Engineer: A phenylalanine on one of the target's helices stands out at this site, offering an aromatic ring to pack against. The target is a DUF1330 domain-containing protein from Pseudovibrio, possibly just one domain of it, and the binder is a 93-residue minibinder.

Target: MTQEEENTAVYAIVQLSIHDVDRYFNDYSAHLGSISARHGVERIAVSQHPDVIEGTYQKENTLILKFASRAVFDAWYNDPEYQPYKKIRHSVTDPNASTIVVLPAFQG

Starting binder: MYKYDFSEEELKKLRRVFGFGSIMTKEERKKVVDEFKKEYSKEEQIEIGLNYVDWAFEKGMKLAILEAIHMFKDHDKEVYEALKKRYEELKKQ

The two are predicted to dock like this:
């Protein structure tokens, strides 16, 4: 981990193909408020029906989340309290059509 | 049945009220709901909410409906039950 990576905000781009929306909400997303708050997760953008400008796009949930650093993202993603919920999310999403990618903030 | 086209400004306002409550704390949801309740009568709150649910369902945005219902779960039983009932009715169509 470089000094720059530790001190630079990162954005997680989350694109989820969800095949059981009721379970996704009731058993996963509705439980994340305190965990997200503990790590200072910022919701930058969220849409269940983004405007498709070019191409095709079919995801039930699309998010941009901001973390203070890559280390903060890793602490959230590996939080022991989050792990049972992570497993639930995996069970109700299509792994071949769902992604989480992390980008460093552009310095400008 | 789709009844409502929201303008961009209307959608922005509705997203503030019917936002993604699963990411918010209970306290954050309360603040948003309290502001909404100051602006609208109970009858208006329910009508606006039902129109949002109908619109979201027509667009295939089932998760948005669940998020909207969750915004009111701890803060307004009457709105919560009305939105939940409408969602269950729509799923049976």
């Amino acid at each position: 981990m470089t000094q720059e990576e530790e001190n630079t905000a990162v954005y997680a781009i989350v694109q989820l193909s969800i095949h059981d929306v009721d379970r996704y909400f009731n058993d996963y997303s509705a439980h994340l408020g305190s965990i997200s708050a503990r790590h200072g997760v910022e919701r930058i953008a969220v849409s269940q029906h983004p405007d498709v400008i070019e191409g095709t796009y079919q995801k039930e949930n699309t998010l941009i989340l901001k973390f203070a650093s890559r280390a903060v993202f890793d602490a959230w993603y590996n939080d022991p309290e989050y792990q049972p919920y992570k497993k639930i999310r995996h069970s109700v999403t299509d792994p071949n059509a769902s992604t989480i990618v992390v980008l460093p903030a552009f310095q400008g | 049945m789709y009844k409502y086209d929201f303008s961009e400004e209307e959608l922005k306002k509705l997203r503030r009220v019917f936002g993604f409550g699963s990411i918010m704390t209970k306290e954050e949801r309360k603040k948003v709901v309290d502001e909404f309740k100051k602006e609208y009568s109970k009858e208006e709150q329910i009508e606006i909410g039902l129109n949002y649910v109908d619109w979201a369902f027509e667009k295939g945005m089932k998760l948005a409906i669940l998020e909207a219902i969750h915004m009111f779960k701890d803060h307004d039983k009457e709105v919560y039950e009305a939105l939940k009932k409408r969602y269950e009715e729509l799923k049976k169509q």

How do they meet?

Analyst: That ring is the target's Phe25, contacted by Leu63, Leu66, Glu67 and His70 from the binder's fourth helix. Phe20 and Ile23, in the binder's first helix, lie against the target's Arg43, while its Tyr87 and Lys91 engage the target's Asp22. All structures and outcomes here are model predictions, untested by experiment.

Engineer: What happens when the binder takes p.Ile23Glu, p.Leu63Arg, p.His70Ile and p.Tyr87Asn?

Analyst: Predicted affinity falls sharply, and the mutant has no reliable placement. In the starting design, Leu63 nestles among the target's Val21, Tyr24 and Phe25. A charged arginine plausibly suits that greasy patch poorly, but the other substitutions also alter contacting residues.

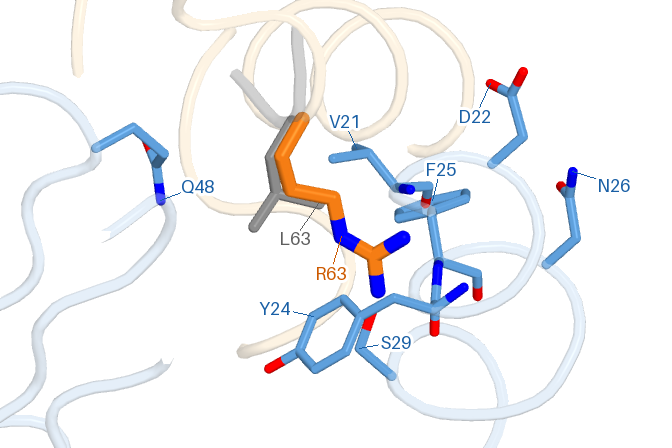
Binder p.Leu63Arg is overlaid on the earlier pose near target Val21, Tyr24 and Phe25, with the old side chain gray, the new one orange and target residues blue. Throughout, dashed lines are the polar contacts of just the one model drawn; a bond that most other predictions lack is treated as absent in the text.

Engineer: And p.Glu8Met, p.Phe20Met, p.Ile23Thr and p.Lys91Ile?

Analyst: A predicted loss, with the binding geometry uncertain. Threonine offers less nonpolar surface to the target's Arg43, and isoleucine cannot keep Lys91's salt bridge to the target's Asp22. Either could contribute.

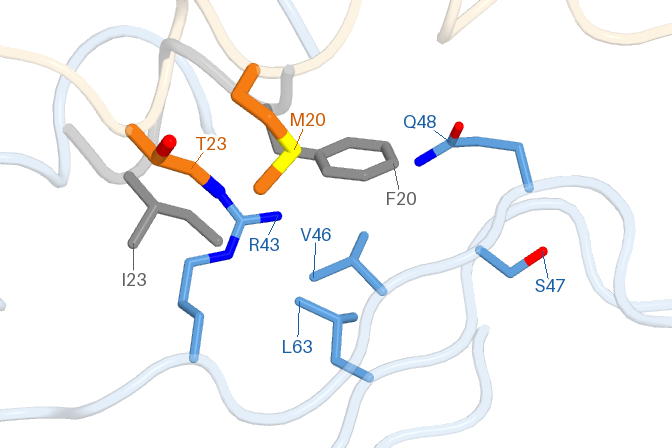
Binder p.Ile23Thr and p.Phe20Met are shown with target Arg43 and Val46.

Engineer: What about p.Ile23Met, p.Lys37Glu and p.Met61Glu?

Analyst: Predicted affinity rises, making this mutant the incumbent, the design to beat. Met23 keeps the contact with the target's Arg43 and also reaches its Leu65, as a longer, flexible side chain might. Glu61 rests on the target's Gln48 and His49 as methionine did, and position 37 stays off the interface. The credit cannot be divided.

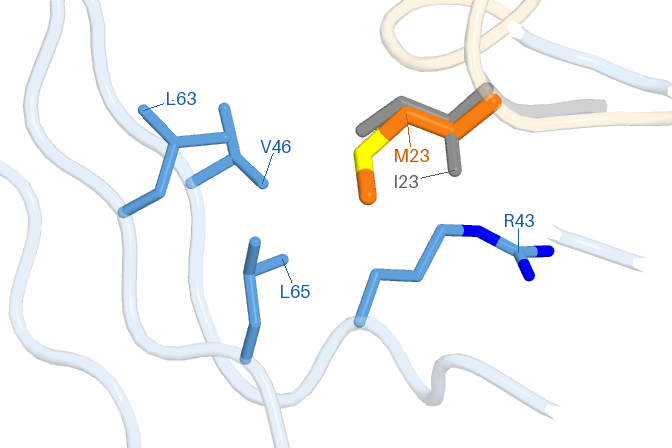
Binder p.Ile23Met is shown with target Arg43 and Leu65.

Engineer: On that incumbent, how do p.Phe20Leu, p.Thr25Gln, p.Ala64Asn and p.His70Ile fare?

Analyst: They bring a predicted loss. Leu20 gives up phenylalanine's packing on the target's Arg43 and Val46. Ile70 still meets the target's Phe25 but misses Ala30, which histidine reached. Backbone hydrogen bonds appear elsewhere, evidently without compensating.

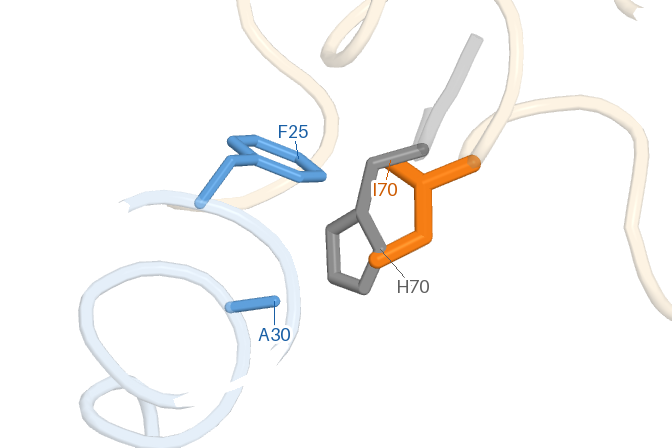
Binder p.His70Ile is shown with target Phe25 and Ala30.

Engineer: Take p.Ser22Leu, p.Leu66Gly, p.His70Glu and p.Glu89Arg.

Analyst: The predicted loss is large, and no dependable pose emerges. The incumbent's Ser22 hydrogen-bonds to the backbone of the target's Ser29, where leucine may be too bulky. Glycine at binder position 66 also removes a side chain covering the target's Phe25 and could loosen the helix.

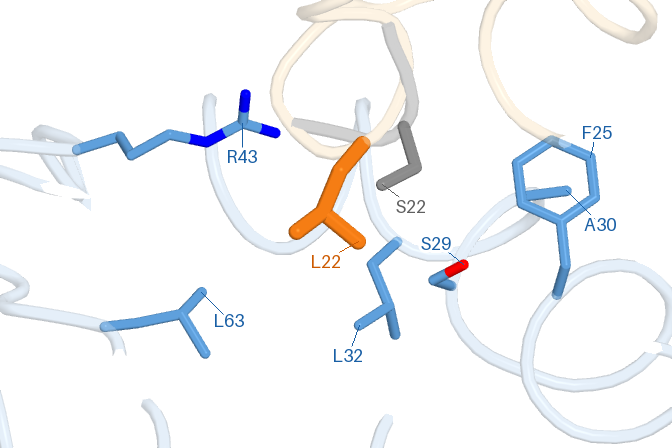
Binder p.Ser22Leu is shown with target Phe25, Ser29 and Ala30.

Engineer: What does p.Trp55Glu do alone?

Analyst: It raises predicted affinity and joins the incumbent. Neither residue, in the binder's third helix, touches the target steadily, so the effect seems indirect. The binder's Gly19 gains a backbone hydrogen bond to the target's Arg43, and Met23 trades the target's Leu65 for Val41, while Phe20 lets go of the target's Val46.

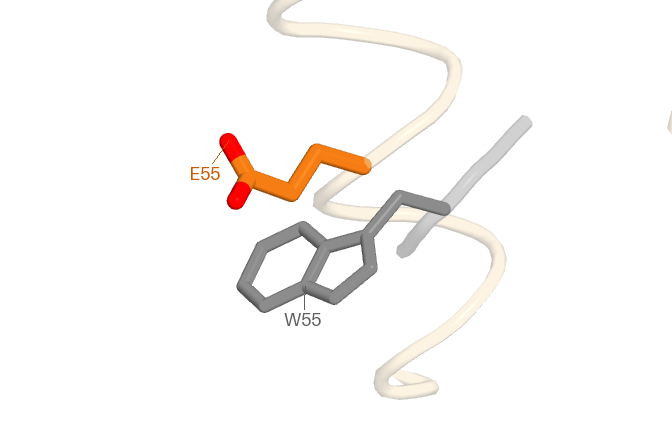
Binder p.Trp55Glu is shown, with no target residue near enough to draw.

Engineer: And p.Gly21Ala?

Analyst: A predicted gain, so the incumbent takes it. This position makes no lasting target contact either way, but alanine favors helices more than glycine does and may steady the first one. Elsewhere, the binder's His70 gains a hydrogen bond to the backbone of the target's Ala30.

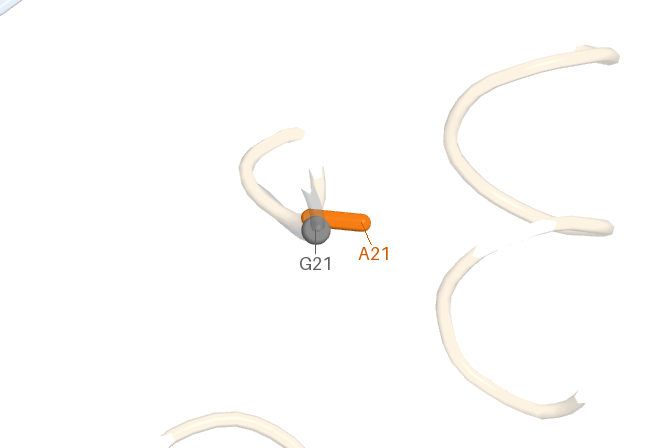
Binder p.Gly21Ala appears without any nearby target residue.

Engineer: How about p.Ser22Asp, p.Glu61Pro and p.His70Thr?

Analyst: Predicted affinity falls steeply. By this stage the incumbent's Glu61 hydrogen-bonds to the target's Ser47 and Gln48 backbone, and proline keeps neither bond. Thr70 loses the target's Ala30, and Asp22 lacks serine's backbone bond to the target's Gly33. The binder also shifts position, making blame hard to assign.

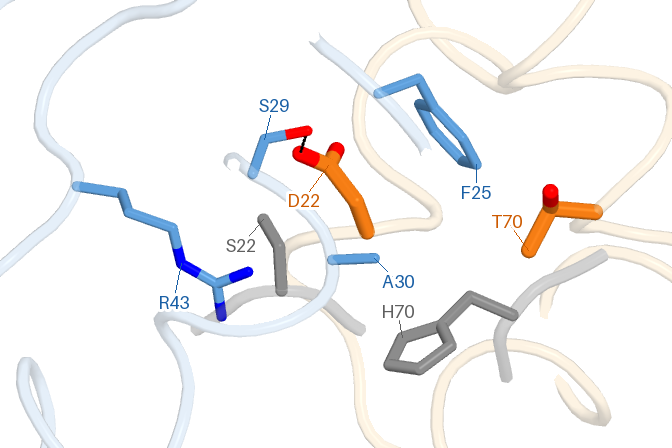
Binder p.Ser22Asp and p.His70Thr are shown with target Phe25, Ser29 and Ala30.

Engineer: What comes of p.Ser22Met, p.Thr25Ser and p.Leu63Ser?

Analyst: A large predicted loss, with no trustworthy pose to inspect. Serine is probably too small and polar to replace Leu63 against the target's Val21, Tyr24 and Phe25, while methionine may crowd the approach to its Ser29.

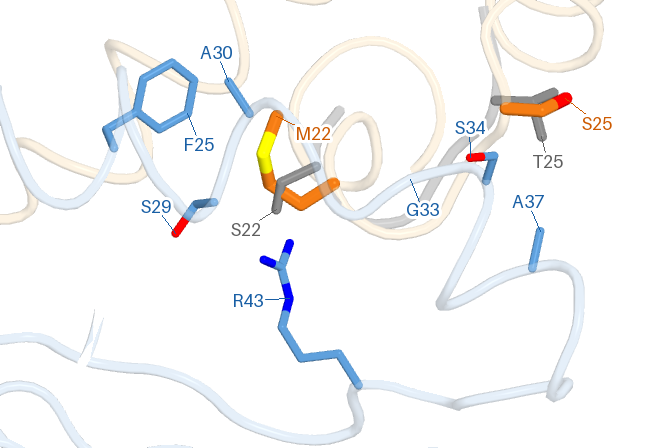
Binder p.Ser22Met and p.Thr25Ser are shown with target Ser29, Gly33 and Ser34.

Engineer: What about the charge reversal p.Arg15Glu?

Analyst: Predicted affinity drops a long way. Neither side chain contacts the target steadily, yet the binder's Glu61 loses its hydrogen bonds to the target's Ser47 and Gln48. The contacts do not explain how that disturbance travels.

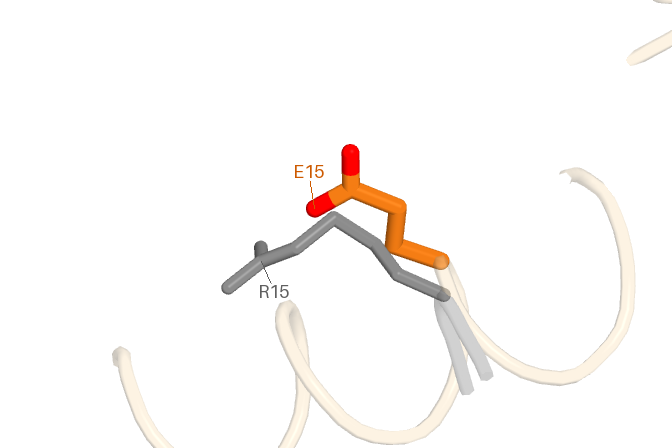
Binder p.Arg15Glu is shown, with no target residue within drawing range.

Engineer: Suppose p.Arg15Glu comes with p.Phe20Gly, p.Ile48Leu and p.Lys62Gln.

Analyst: Together they give a predicted gain, and all four enter the incumbent. Binder positions 15 and 48 remain off the interface, Gly20 grazes the target's Arg43 as phenylalanine had come to do, and Gln62 preserves a backbone hydrogen bond to the target's Gln48. Those contacts leave the gain unexplained, but the effect of p.Arg15Glu evidently depends on its company.

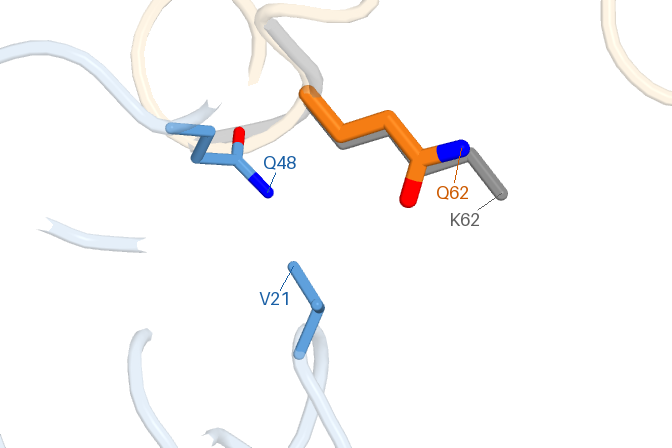
Binder p.Lys62Gln is shown with target Val21 and Gln48.

Engineer: Does p.Gln62Tyr matter?

Analyst: Predicted affinity is about level, so Gln62 stays. Tyrosine makes the same bond to the target's Gln48 through the binder's backbone, which may explain why the side chain matters little.

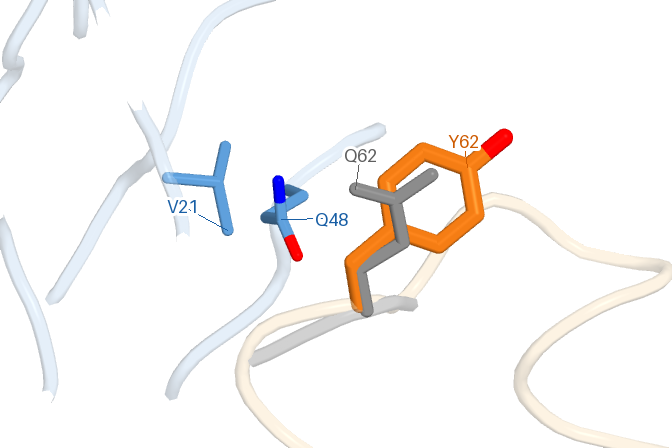
Binder p.Gln62Tyr is shown with target Val21 and Gln48.

Engineer: And p.Met24Ser, p.Glu61Ala and p.Tyr87Ile?

Analyst: They cause a large predicted loss. Ala61 has no polar side chain to bond with the target's Ser47 and only brushes its Gln48 and His49. The replaced Met24 and Tyr87 made just glancing contacts, so position 61 is a reasonable suspect, although the first helix also loses backbone bonds to the target's Arg43 and Gly33.

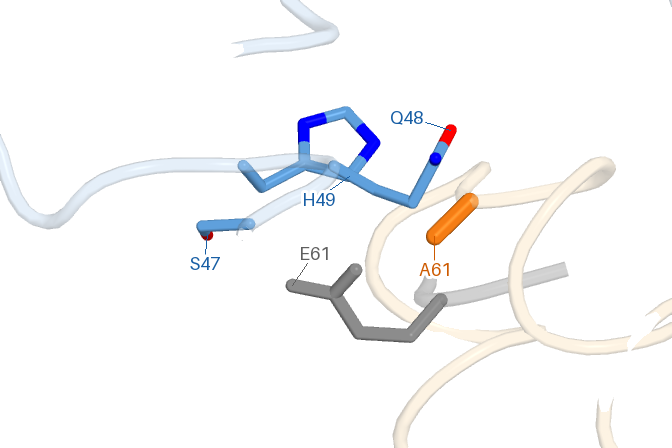
Binder p.Glu61Ala is shown with target Ser47, Gln48 and His49.

Engineer: What if p.Gln62Tyr accompanies p.Met23Gln and p.Leu63Phe?

Analyst: Predicted affinity falls heavily. The binder's Phe63 loses leucine's contact with the target's Phe25 and its backbone bond to the target's Gln48. Gln23 hydrogen-bonds to the target's Arg43 but abandons Val41. Since tyrosine alone is neutral, suspicion falls on these two substitutions.

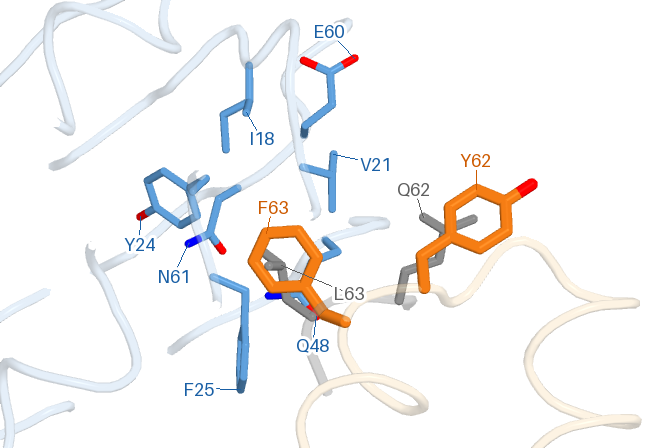
Binder p.Leu63Phe and p.Gln62Tyr are shown with target Val21, Tyr24, Phe25 and Gln48.

Engineer: How does p.Thr25Met fare?

Analyst: There is no appreciable predicted change, and the incumbent keeps threonine. Both residues lean on the target's Ser34 from a binder loop, so the extra length seems to add nothing.

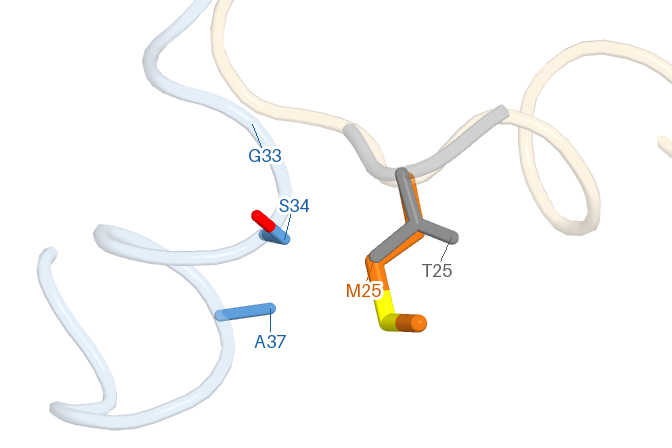
Binder p.Thr25Met is shown with target Gly33, Ser34 and Ala37.

Engineer: Consider p.Met23Phe, p.Glu61Met and p.Gln62Lys.

Analyst: The mutant shows a large predicted loss. Phe23 reaches the target's Leu63 and Leu65 but leaves its Val41, and Met61 forfeits glutamate's hydrogen bonds. Lys62 gains a salt bridge to the target's Asp22, yet backbone bonds to the target's Gln48 and His49 vanish, along with the binder's Glu67 salt bridge to Arg43. The new contacts apparently cannot replace that polar network.

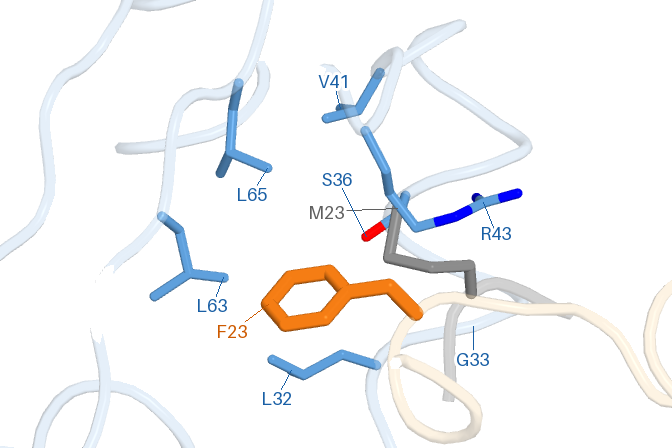
Binder p.Met23Phe is shown with target Val41, Arg43, Leu63 and Leu65.

Engineer: What about p.Thr25Leu, p.Leu63Ile and p.Tyr87Glu?

Analyst: Predicted affinity falls. The binder's Ile63 keeps the target's Tyr24 and Gln48 but misses Val21 and Phe25, suggesting that branching matters even between isomers. Leu25 adds contact with the target's Ala37, while Glu87 no longer touches the target's Asp22 and might repel it.

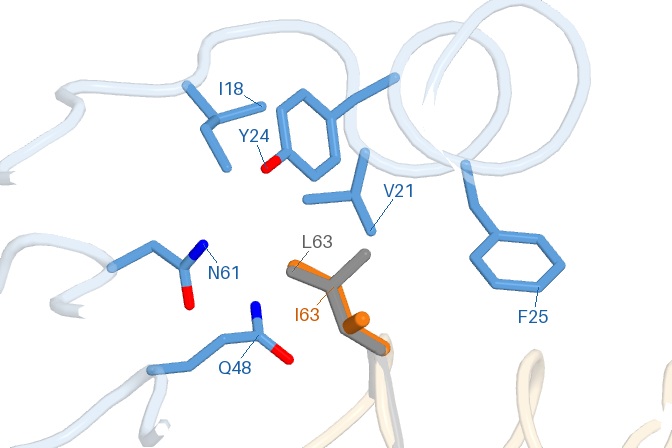
Binder p.Leu63Ile is shown with target Val21, Tyr24, Phe25 and Gln48.

Engineer: And p.Gly20Ala?

Analyst: Predicted affinity holds roughly steady, so glycine remains. Both residues merely skim the target's Arg43, and the added methyl group seems to find little to pack against.

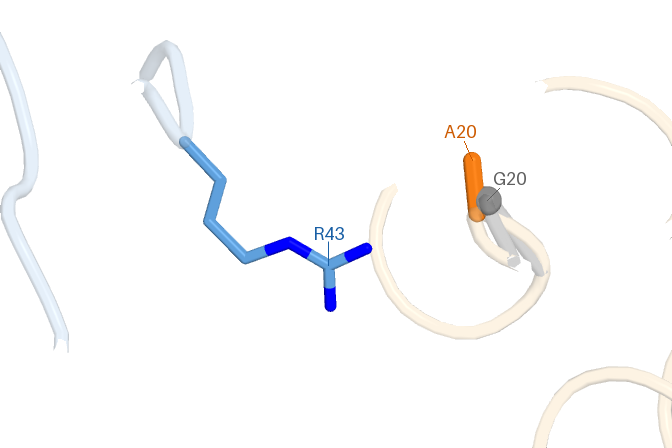
Binder p.Gly20Ala is shown with target Arg43.

Engineer: Which design comes out best overall?

Analyst: The incumbent carrying p.Arg15Glu, p.Phe20Gly, p.Gly21Ala, p.Ile23Met, p.Lys37Glu, p.Ile48Leu, p.Trp55Glu, p.Met61Glu and p.Lys62Gln. Its predicted gain over the start is large, and its interface is modelled with confidence.

Final binder: MYKYDFSEEELKKLERVFGGASMMTKEERKKVVDEFEKEYSKEEQIELGLNYVDEAFEKGEQLAILEAIHMFKDHDKEVYEALKKRYEELKKQ

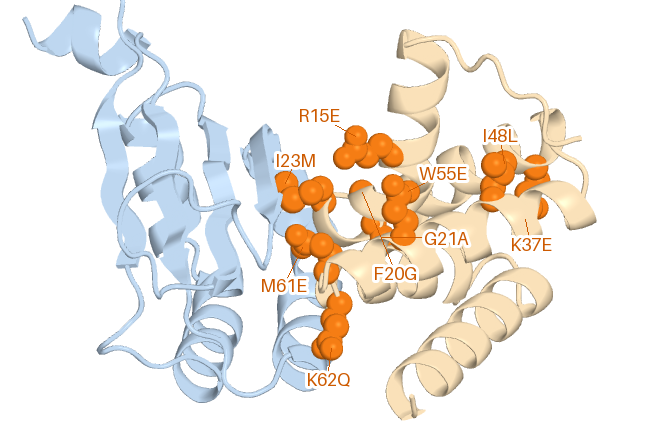
The final complex shows the target in pale blue, the binder in pale orange and side chains changed from the start as orange spheres.

Engineer: So what does this target want from a binder?

Analyst: The predictions favor close packing around the target's Phe25, with leucines at binder positions 63 and 66 and histidine at 70, which also reaches the target's Ala30. They favor a small serine at binder position 22, against the target's Ser29, and a flexible methionine at 23, against its Val41 and Arg43.

Polar contacts frame that packing. The binder's Glu61 bonds to the target's Ser47 and Gln48, and its backbone at positions 60, 62 and 63 holds the target's His49 and Gln48. Binder Glu67 and Lys91 form salt bridges with the target's Arg43 and Asp22, respectively. Binder positions 20, 25 and 62 tolerate the late single substitutions tried, while Ala21 and Glu55 appear to help without touching the target.

The predictions argue against charged, small, aromatic or differently branched replacements for the binder's Leu63, larger residues at its position 22, and nonpolar replacements for its Glu61, though each of those warnings rests on mutants with several substitutions. They also caution against treating residues off the interface as free to change, since p.Arg15Glu alone brings a large predicted loss.